The target is the SpoIIAA-like protein from Pontibacter.

Target sequence: MELYFQNSFVKLSYDKLLRLGKAEWRGRLHGAELREAYLLCHEMINRFSLIRWLADDRLMGSISPADLKWSLEVHVPRMAKSHLKRLARIPSQFEANREAIGVMINKGYTFDSPLELRDFENEKEAMQWLLEPARVSSAATSSF

Starting minibinder sequence: MDLKKYKKFLKALKKLRKIAHEELTDKEIIFFTLLVNAVEKSLFSGKPPDSALNVALQHESPYTPKVGKVIKKLLKEAGAYEKFKKIFEELDKQ

All structures and effects described here are computed rather than measured, so real binding may differ.

What happens when the starting binder takes the edits I29G, N37D and Q58H?

Prediction: Affinity is expected to decrease sharply. In the starting design, I29 and N37 on helix 2 rest against target L39 and F5 respectively, while Q58 on helix 3 only grazes target R47. The mutant cannot be placed reliably on the target. Glycine removes a hydrophobic side chain and aspartate brings charge near an aromatic ring, so either could be costly. The starting design remains the current lead.

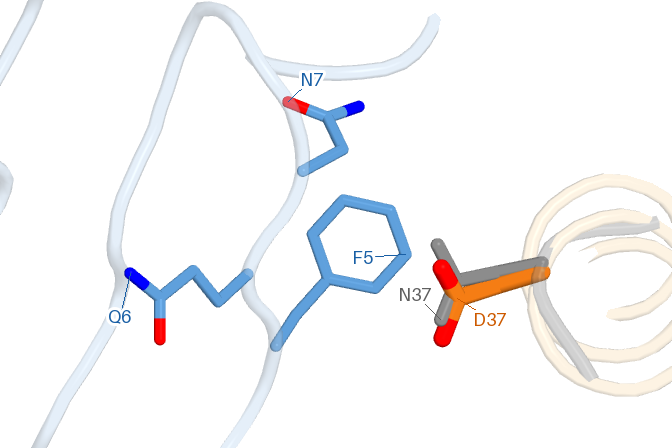
N37D near target F5, Q6 and N7, overlaid on the starting pose, with the old side chain gray, the new one orange and target residues blue. In every panel, a dashed line is a polar contact in that particular model; the text counts only contacts that most of the models share.

How does the binder respond to I30M alone?

Prediction: The modelled interaction gets weaker, and the edit is dropped. Binder I30, on helix 2, lies against target L39 and E43, but with methionine the binding pose is uncertain. A longer, more flexible side chain may fit this spot poorly, even though it is still hydrophobic.

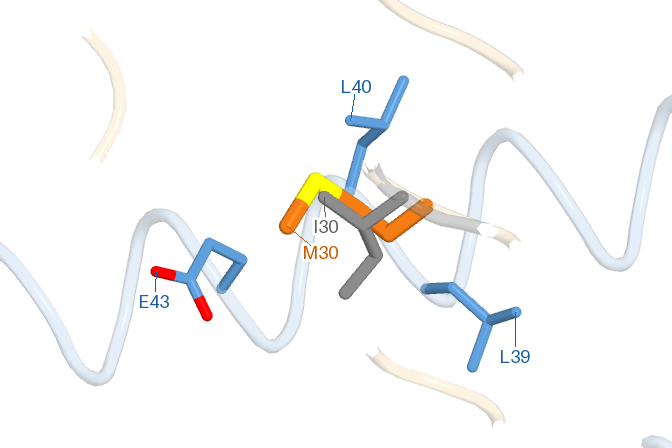
I30M beside target L39, L40 and E43.

What do H21Q and D26G do together?

Prediction: This mutant is predicted to bind far worse. H21, on binder helix 1, touches target A32 and hydrogen-bonds to target E36. D26, on helix 2, meets target L39 and forms a salt bridge with target R78. No dependable pose emerges after the edits. Glycine cannot supply that salt bridge, and glutamine may be a poor substitute for the histidine ring.

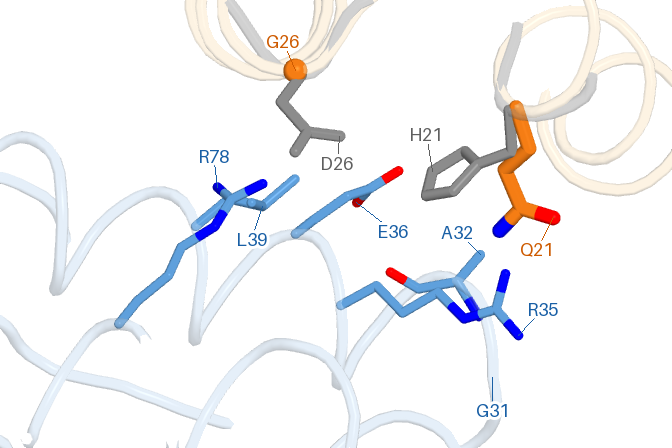
H21Q and D26G, overlaid on the earlier pose, near target A32, E36, L39 and R78.

What if arginine goes in at two positions, as H21R and T33R?

Prediction: The predicted effect is strongly negative. Binder H21 and helix 2 residue T33 both contact target E36, and T33 also sits against target F5. Arginine might seem a natural partner for glutamate, yet the mutant has no trustworthy placement. Crowding is a plausible cause, particularly where a small threonine gives way to a long side chain.

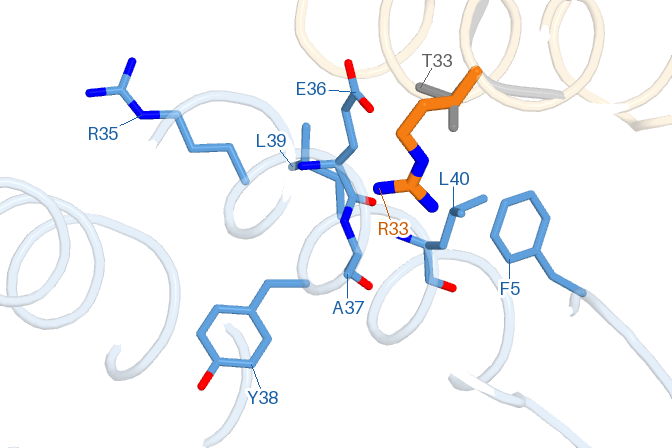
T33R, overlaid on the earlier pose, among target F5, E36, L39 and L40.

Does S61D, on helix 3, make a difference?

Prediction: Predicted affinity is essentially unchanged, and the edit is not kept. Neither serine nor aspartate at binder position 61 holds a consistent contact with the target here, which fits the neutral result.

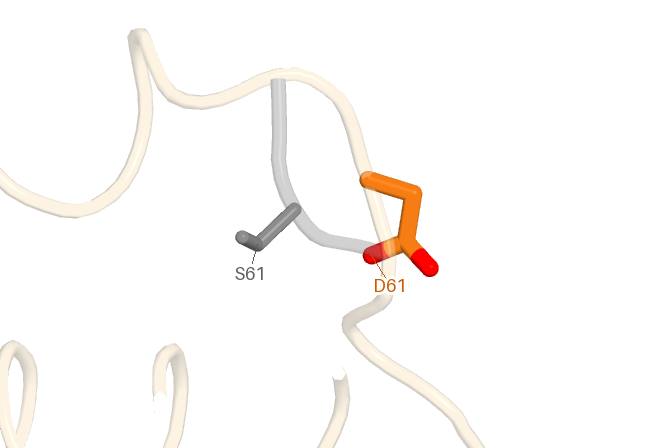
S61D, with the old binder overlaid on the new pose and no target residue near enough to draw.

What comes of adding a large aromatic ring with Q58W?

Prediction: The modelled interaction stays about as strong. Where binder Q58 only brushes target R47, tryptophan leans on target Y4 and makes a backbone hydrogen bond with R47. Hydrogen bonds involving backbone also appear between binder K41 and target Q6, and between binder H59 and target R47. These added contacts bring no clear benefit, so the current lead stays.

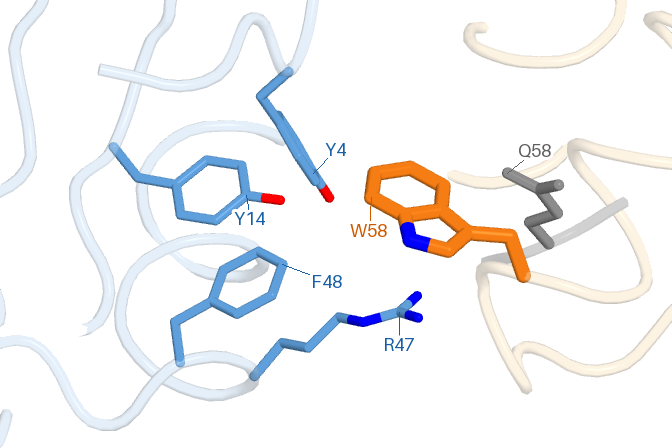
Q58W near target Y4, Y14, R47 and F48.

How does helix 2 fare with D26E and I29Y?

Prediction: Predicted affinity decreases steeply. Binder D26 and I29 both lie against target L39, with D26 also pairing with target R78. The mutant's contacts cannot be read with confidence. Glutamate preserves the charge but reaches farther, and tyrosine is much bulkier than isoleucine, so the pair may spoil the fit around L39.

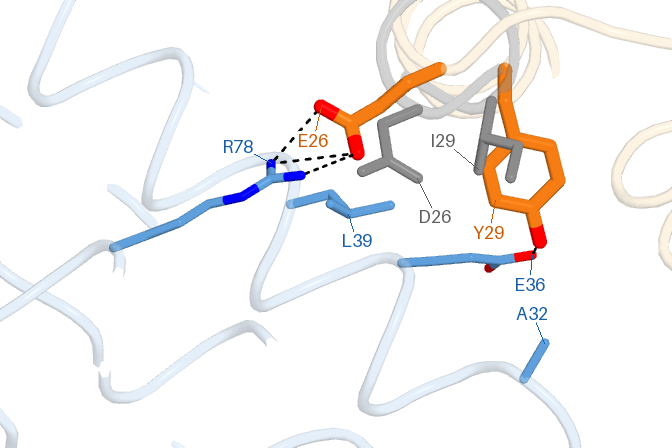
I29Y and D26E with target A32, E36, L39 and R78.

What follows from combining L34M, N37E and H59S?

Prediction: The mutant is predicted to bind worse. On binder helix 2, M34 keeps leucine's contact with target L40 but loses target F5, while E37 still touches F5. On helix 3, H59 rests on target Y4 and hydrogen-bonds to target R47, whereas serine only skims target E43 and R47. These losses probably outweigh a new salt bridge between binder R17 and target E33.

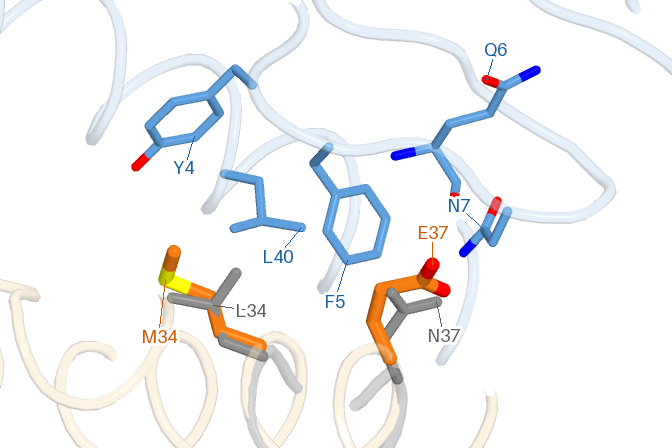
L34M and N37E near target Y4, F5, Q6 and L40.

What is the effect of I30V?

Prediction: Predicted affinity increases, and this mutant becomes the current lead. Valine contacts the same target residues as isoleucine, L39 and E43, so the contacts alone do not explain the gain. Valine is one carbon smaller and still branched. Taken with I30M, this suggests a tight space that suits a compact hydrophobic side chain.

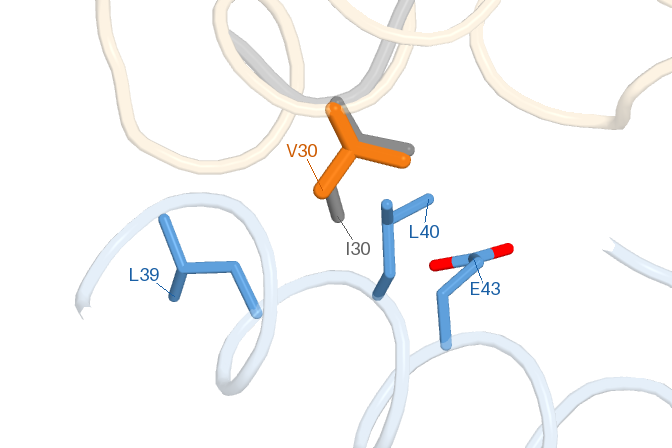
I30V beside target L39, L40 and E43.

With V30 carried forward, what does E60D do?

Prediction: The predicted effect is neutral, so E60 stays. This glutamate on binder helix 3 sits close to the similarly charged target E43. The shorter aspartate avoids that encounter and lightly touches target R47. The apparent repulsion may therefore cost little in the first place.

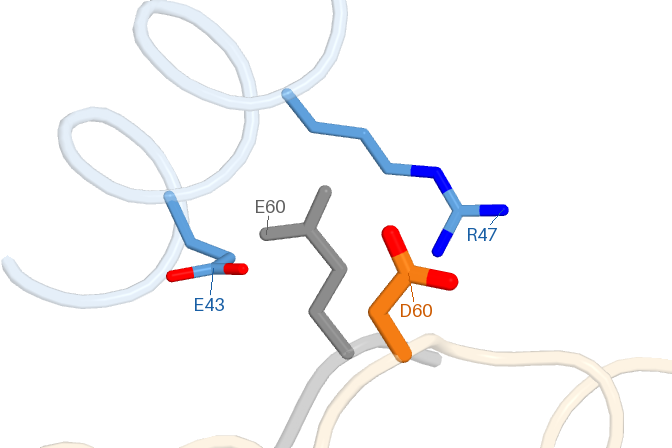
E60D with target E43 and R47.

How do H21D and E60Y compare with the current lead?

Prediction: The modelled interaction gets much weaker. Binder D21 forms a salt bridge with target R35 but gives up histidine's contacts with target A32 and E36, including the hydrogen bond. Binder Y60 settles against target E43, V30 reaches target L40, and H59 gains a backbone hydrogen bond with target R47. Swapping histidine for a negative charge near E36 is a likely liability, though neither edit is tested alone.

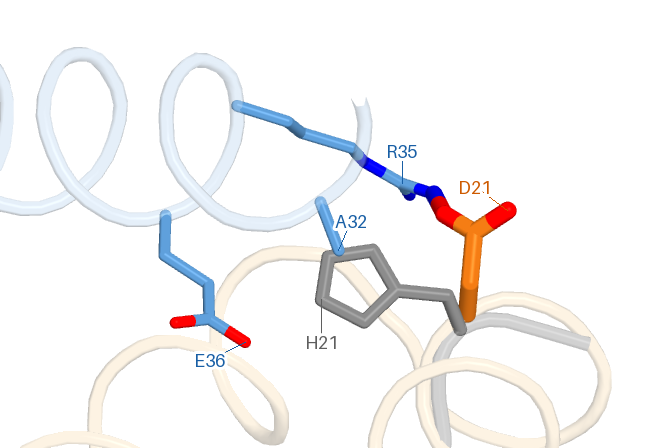
H21D near target A32, R35 and E36.

What happens when R17H is paired with V30I?

Prediction: There is a large decrease in predicted affinity. On binder helix 1, histidine still touches target A32 and E36, but a hydrogen bond replaces arginine's salt bridge to E36. Binder I30 keeps its contacts with target L39 and E43 while undoing the earlier favorable edit. Losing the charge pair probably adds to that setback.

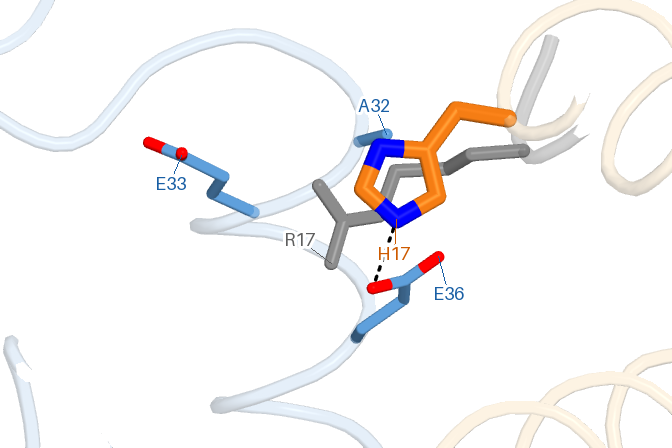
R17H beside target A32, E33 and E36.

What does a hydrophobic side chain do at position 37, as N37V?

Prediction: The predicted effect is negative. In the current lead, binder N37 lies against target F5 and hydrogen-bonds to the backbone of target Q6. Valine preserves the F5 contact, but its side chain cannot form hydrogen bonds. This target strand seems to favor asparagine's combination of small size and polarity.

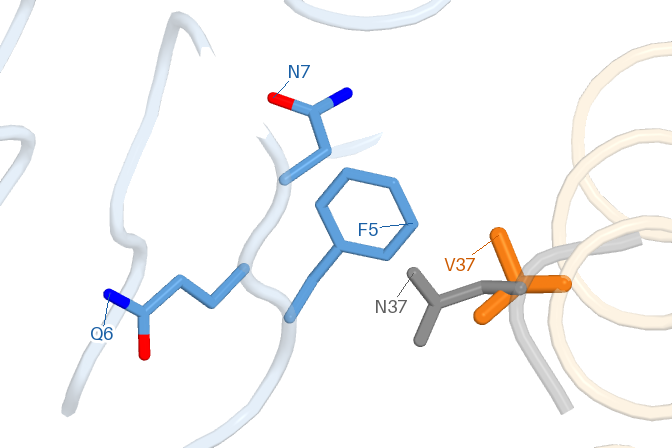
N37V next to target F5, Q6 and N7.

And what about N37H together with K41Q?

Prediction: This pair is predicted to bind worse than the current lead. Binder H37 retains both the contact with target F5 and the hydrogen bond to the backbone of target Q6. Farther along helix 2, Q41 loses lysine's glancing contact with Q6. Such small differences do not readily explain the result, though histidine's bulk or the lost positive charge could matter.

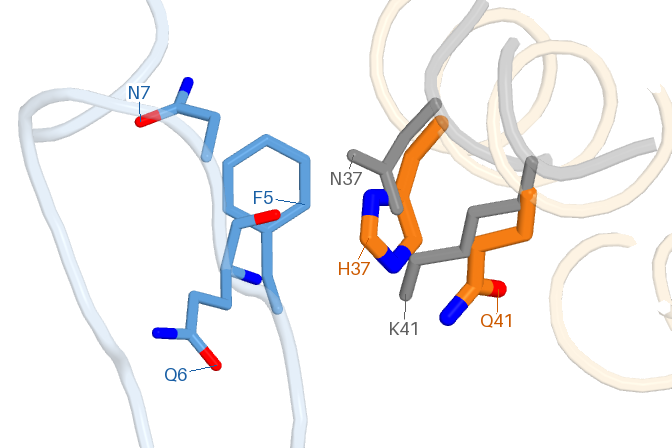
N37H and K41Q with target F5, Q6 and N7.

How does the binder handle T33Y, L34I and H59M?

Prediction: The modelled interaction becomes far weaker. In the current lead, T33 contacts target F5 and E36, L34 contacts target F5 and L40, and H59 touches and hydrogen-bonds to target Y4. The mutant finds no convincing arrangement on the target. Tyrosine may be too large, isoleucine branches differently from leucine, and methionine lacks histidine's polar ring, but their effects cannot be separated.

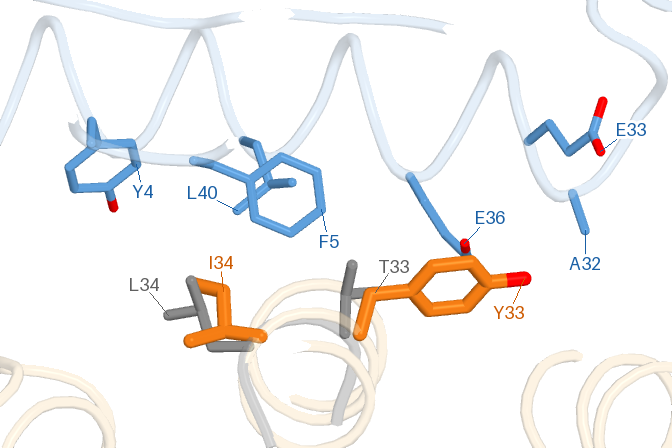
T33Y and L34I, overlaid on the earlier pose, near target Y4, F5, E36 and L40.

What results from L35V combined with S61D?

Prediction: The modelled interaction gets stronger, and both edits join V30 in the current lead. Binder position 35, on helix 2, has no lasting target contact before or after. Binder S61 only brushes target E43, whereas D61 forms a salt bridge with target R47 despite lying near E43's negative charge. Binder E60 is no longer close to E43, and binder K41 gains a hydrogen bond to the backbone of target Q6. The salt bridge may help, but S61D alone is neutral in the starting design, so any benefit may depend on V30 or V35.

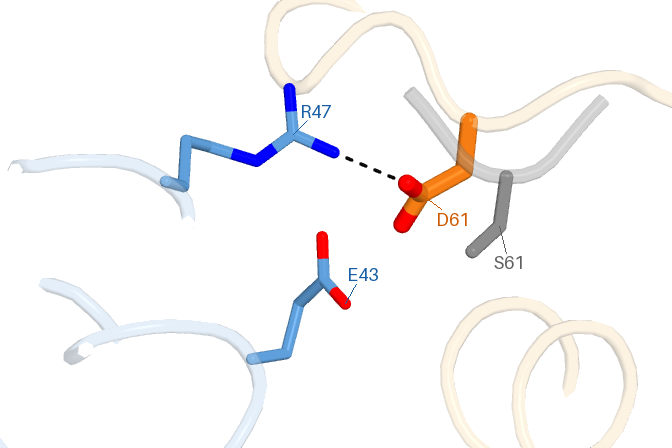
S61D with target E43 and R47.

Where do F32Y, T33F and N37R take the design?

Prediction: The mutant is predicted to bind much worse, and the current lead stands. Before the edits, binder F32 only grazes target E36, T33 nestles among target F5, E36 and L40, and N37 meets target F5 and the Q6 backbone. Afterward the pose is unreliable. As with arginine and tyrosine, phenylalanine may overfill position 33, although each comes with other edits.

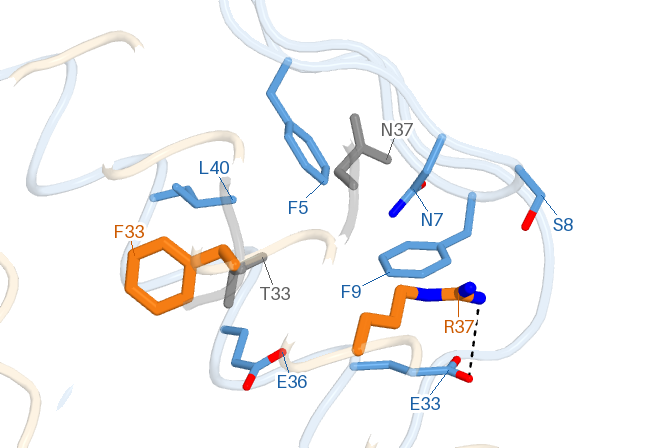
T33F and N37R near target F5, N7, E36 and L40.

What do S51Y, Q58E and P62L do on helix 3?

Prediction: Predicted affinity increases greatly, and all three edits are kept. None of the replaced binder residues contacts the target consistently, and neither does Y51. E58, however, makes a backbone hydrogen bond with target R47, and L62 rests against target E43. Binder H59 gains a hydrogen bond to target Y4, while binder T33 loses touch with target L40. Replacing proline may let the helix sit better as well as adding nonpolar surface, but no single edit can be given the credit.

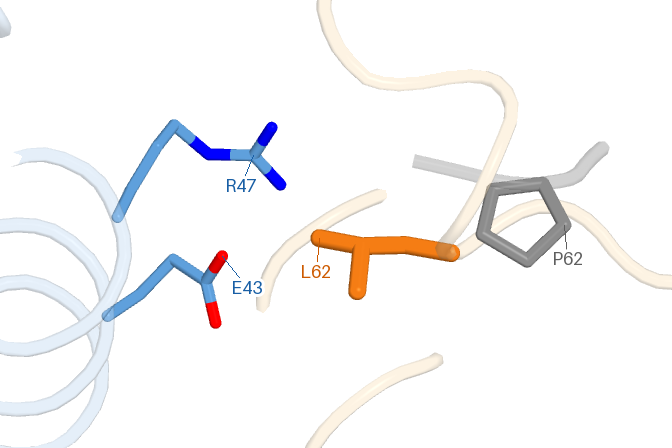
P62L beside target E43 and R47.

The best design overall carries I30V, L35V, S51Y, Q58E, S61D and P62L. It is predicted to bind far better than the start, with a confidently modelled interface.

Final sequence: MDLKKYKKFLKALKKLRKIAHEELTDKEIVFFTLVVNAVEKSLFSGKPPDYALNVALEHEDLYTPKVGKVIKKLLKEAGAYEKFKKIFEELDKQ

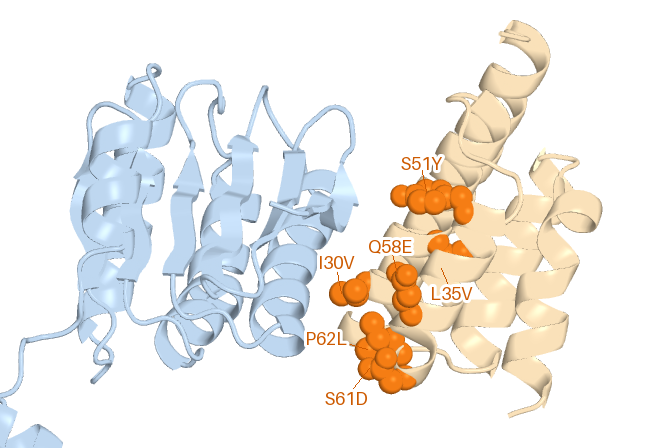
The whole final complex, with the target pale blue, the binder pale orange and side chains that differ from the start as orange spheres.

Against this target, the predictions favor a binder whose helix 2 lays modestly sized side chains across target F5, L39 and L40. Binder I29, V30, T33 and L34 form this center. Valine does better than isoleucine or methionine at position 30, and every mutant with a bulky residue at 33 fares much worse, though never with that edit alone.

Around the center, the predictions favor matched polar partners: binder R17 and H21 for target E36, binder D26 for target R78, and binder N37 and K41 for the backbone of target Q6. On helix 3, they favor H59 against target Y4 and R47, E58 and D61 by target R47, and L62 against target E43, with the evidence coming from combined edits. They argue against crowding the center, stripping side chains to glycine, or giving up the polar contacts with target E36, R78 and Q6.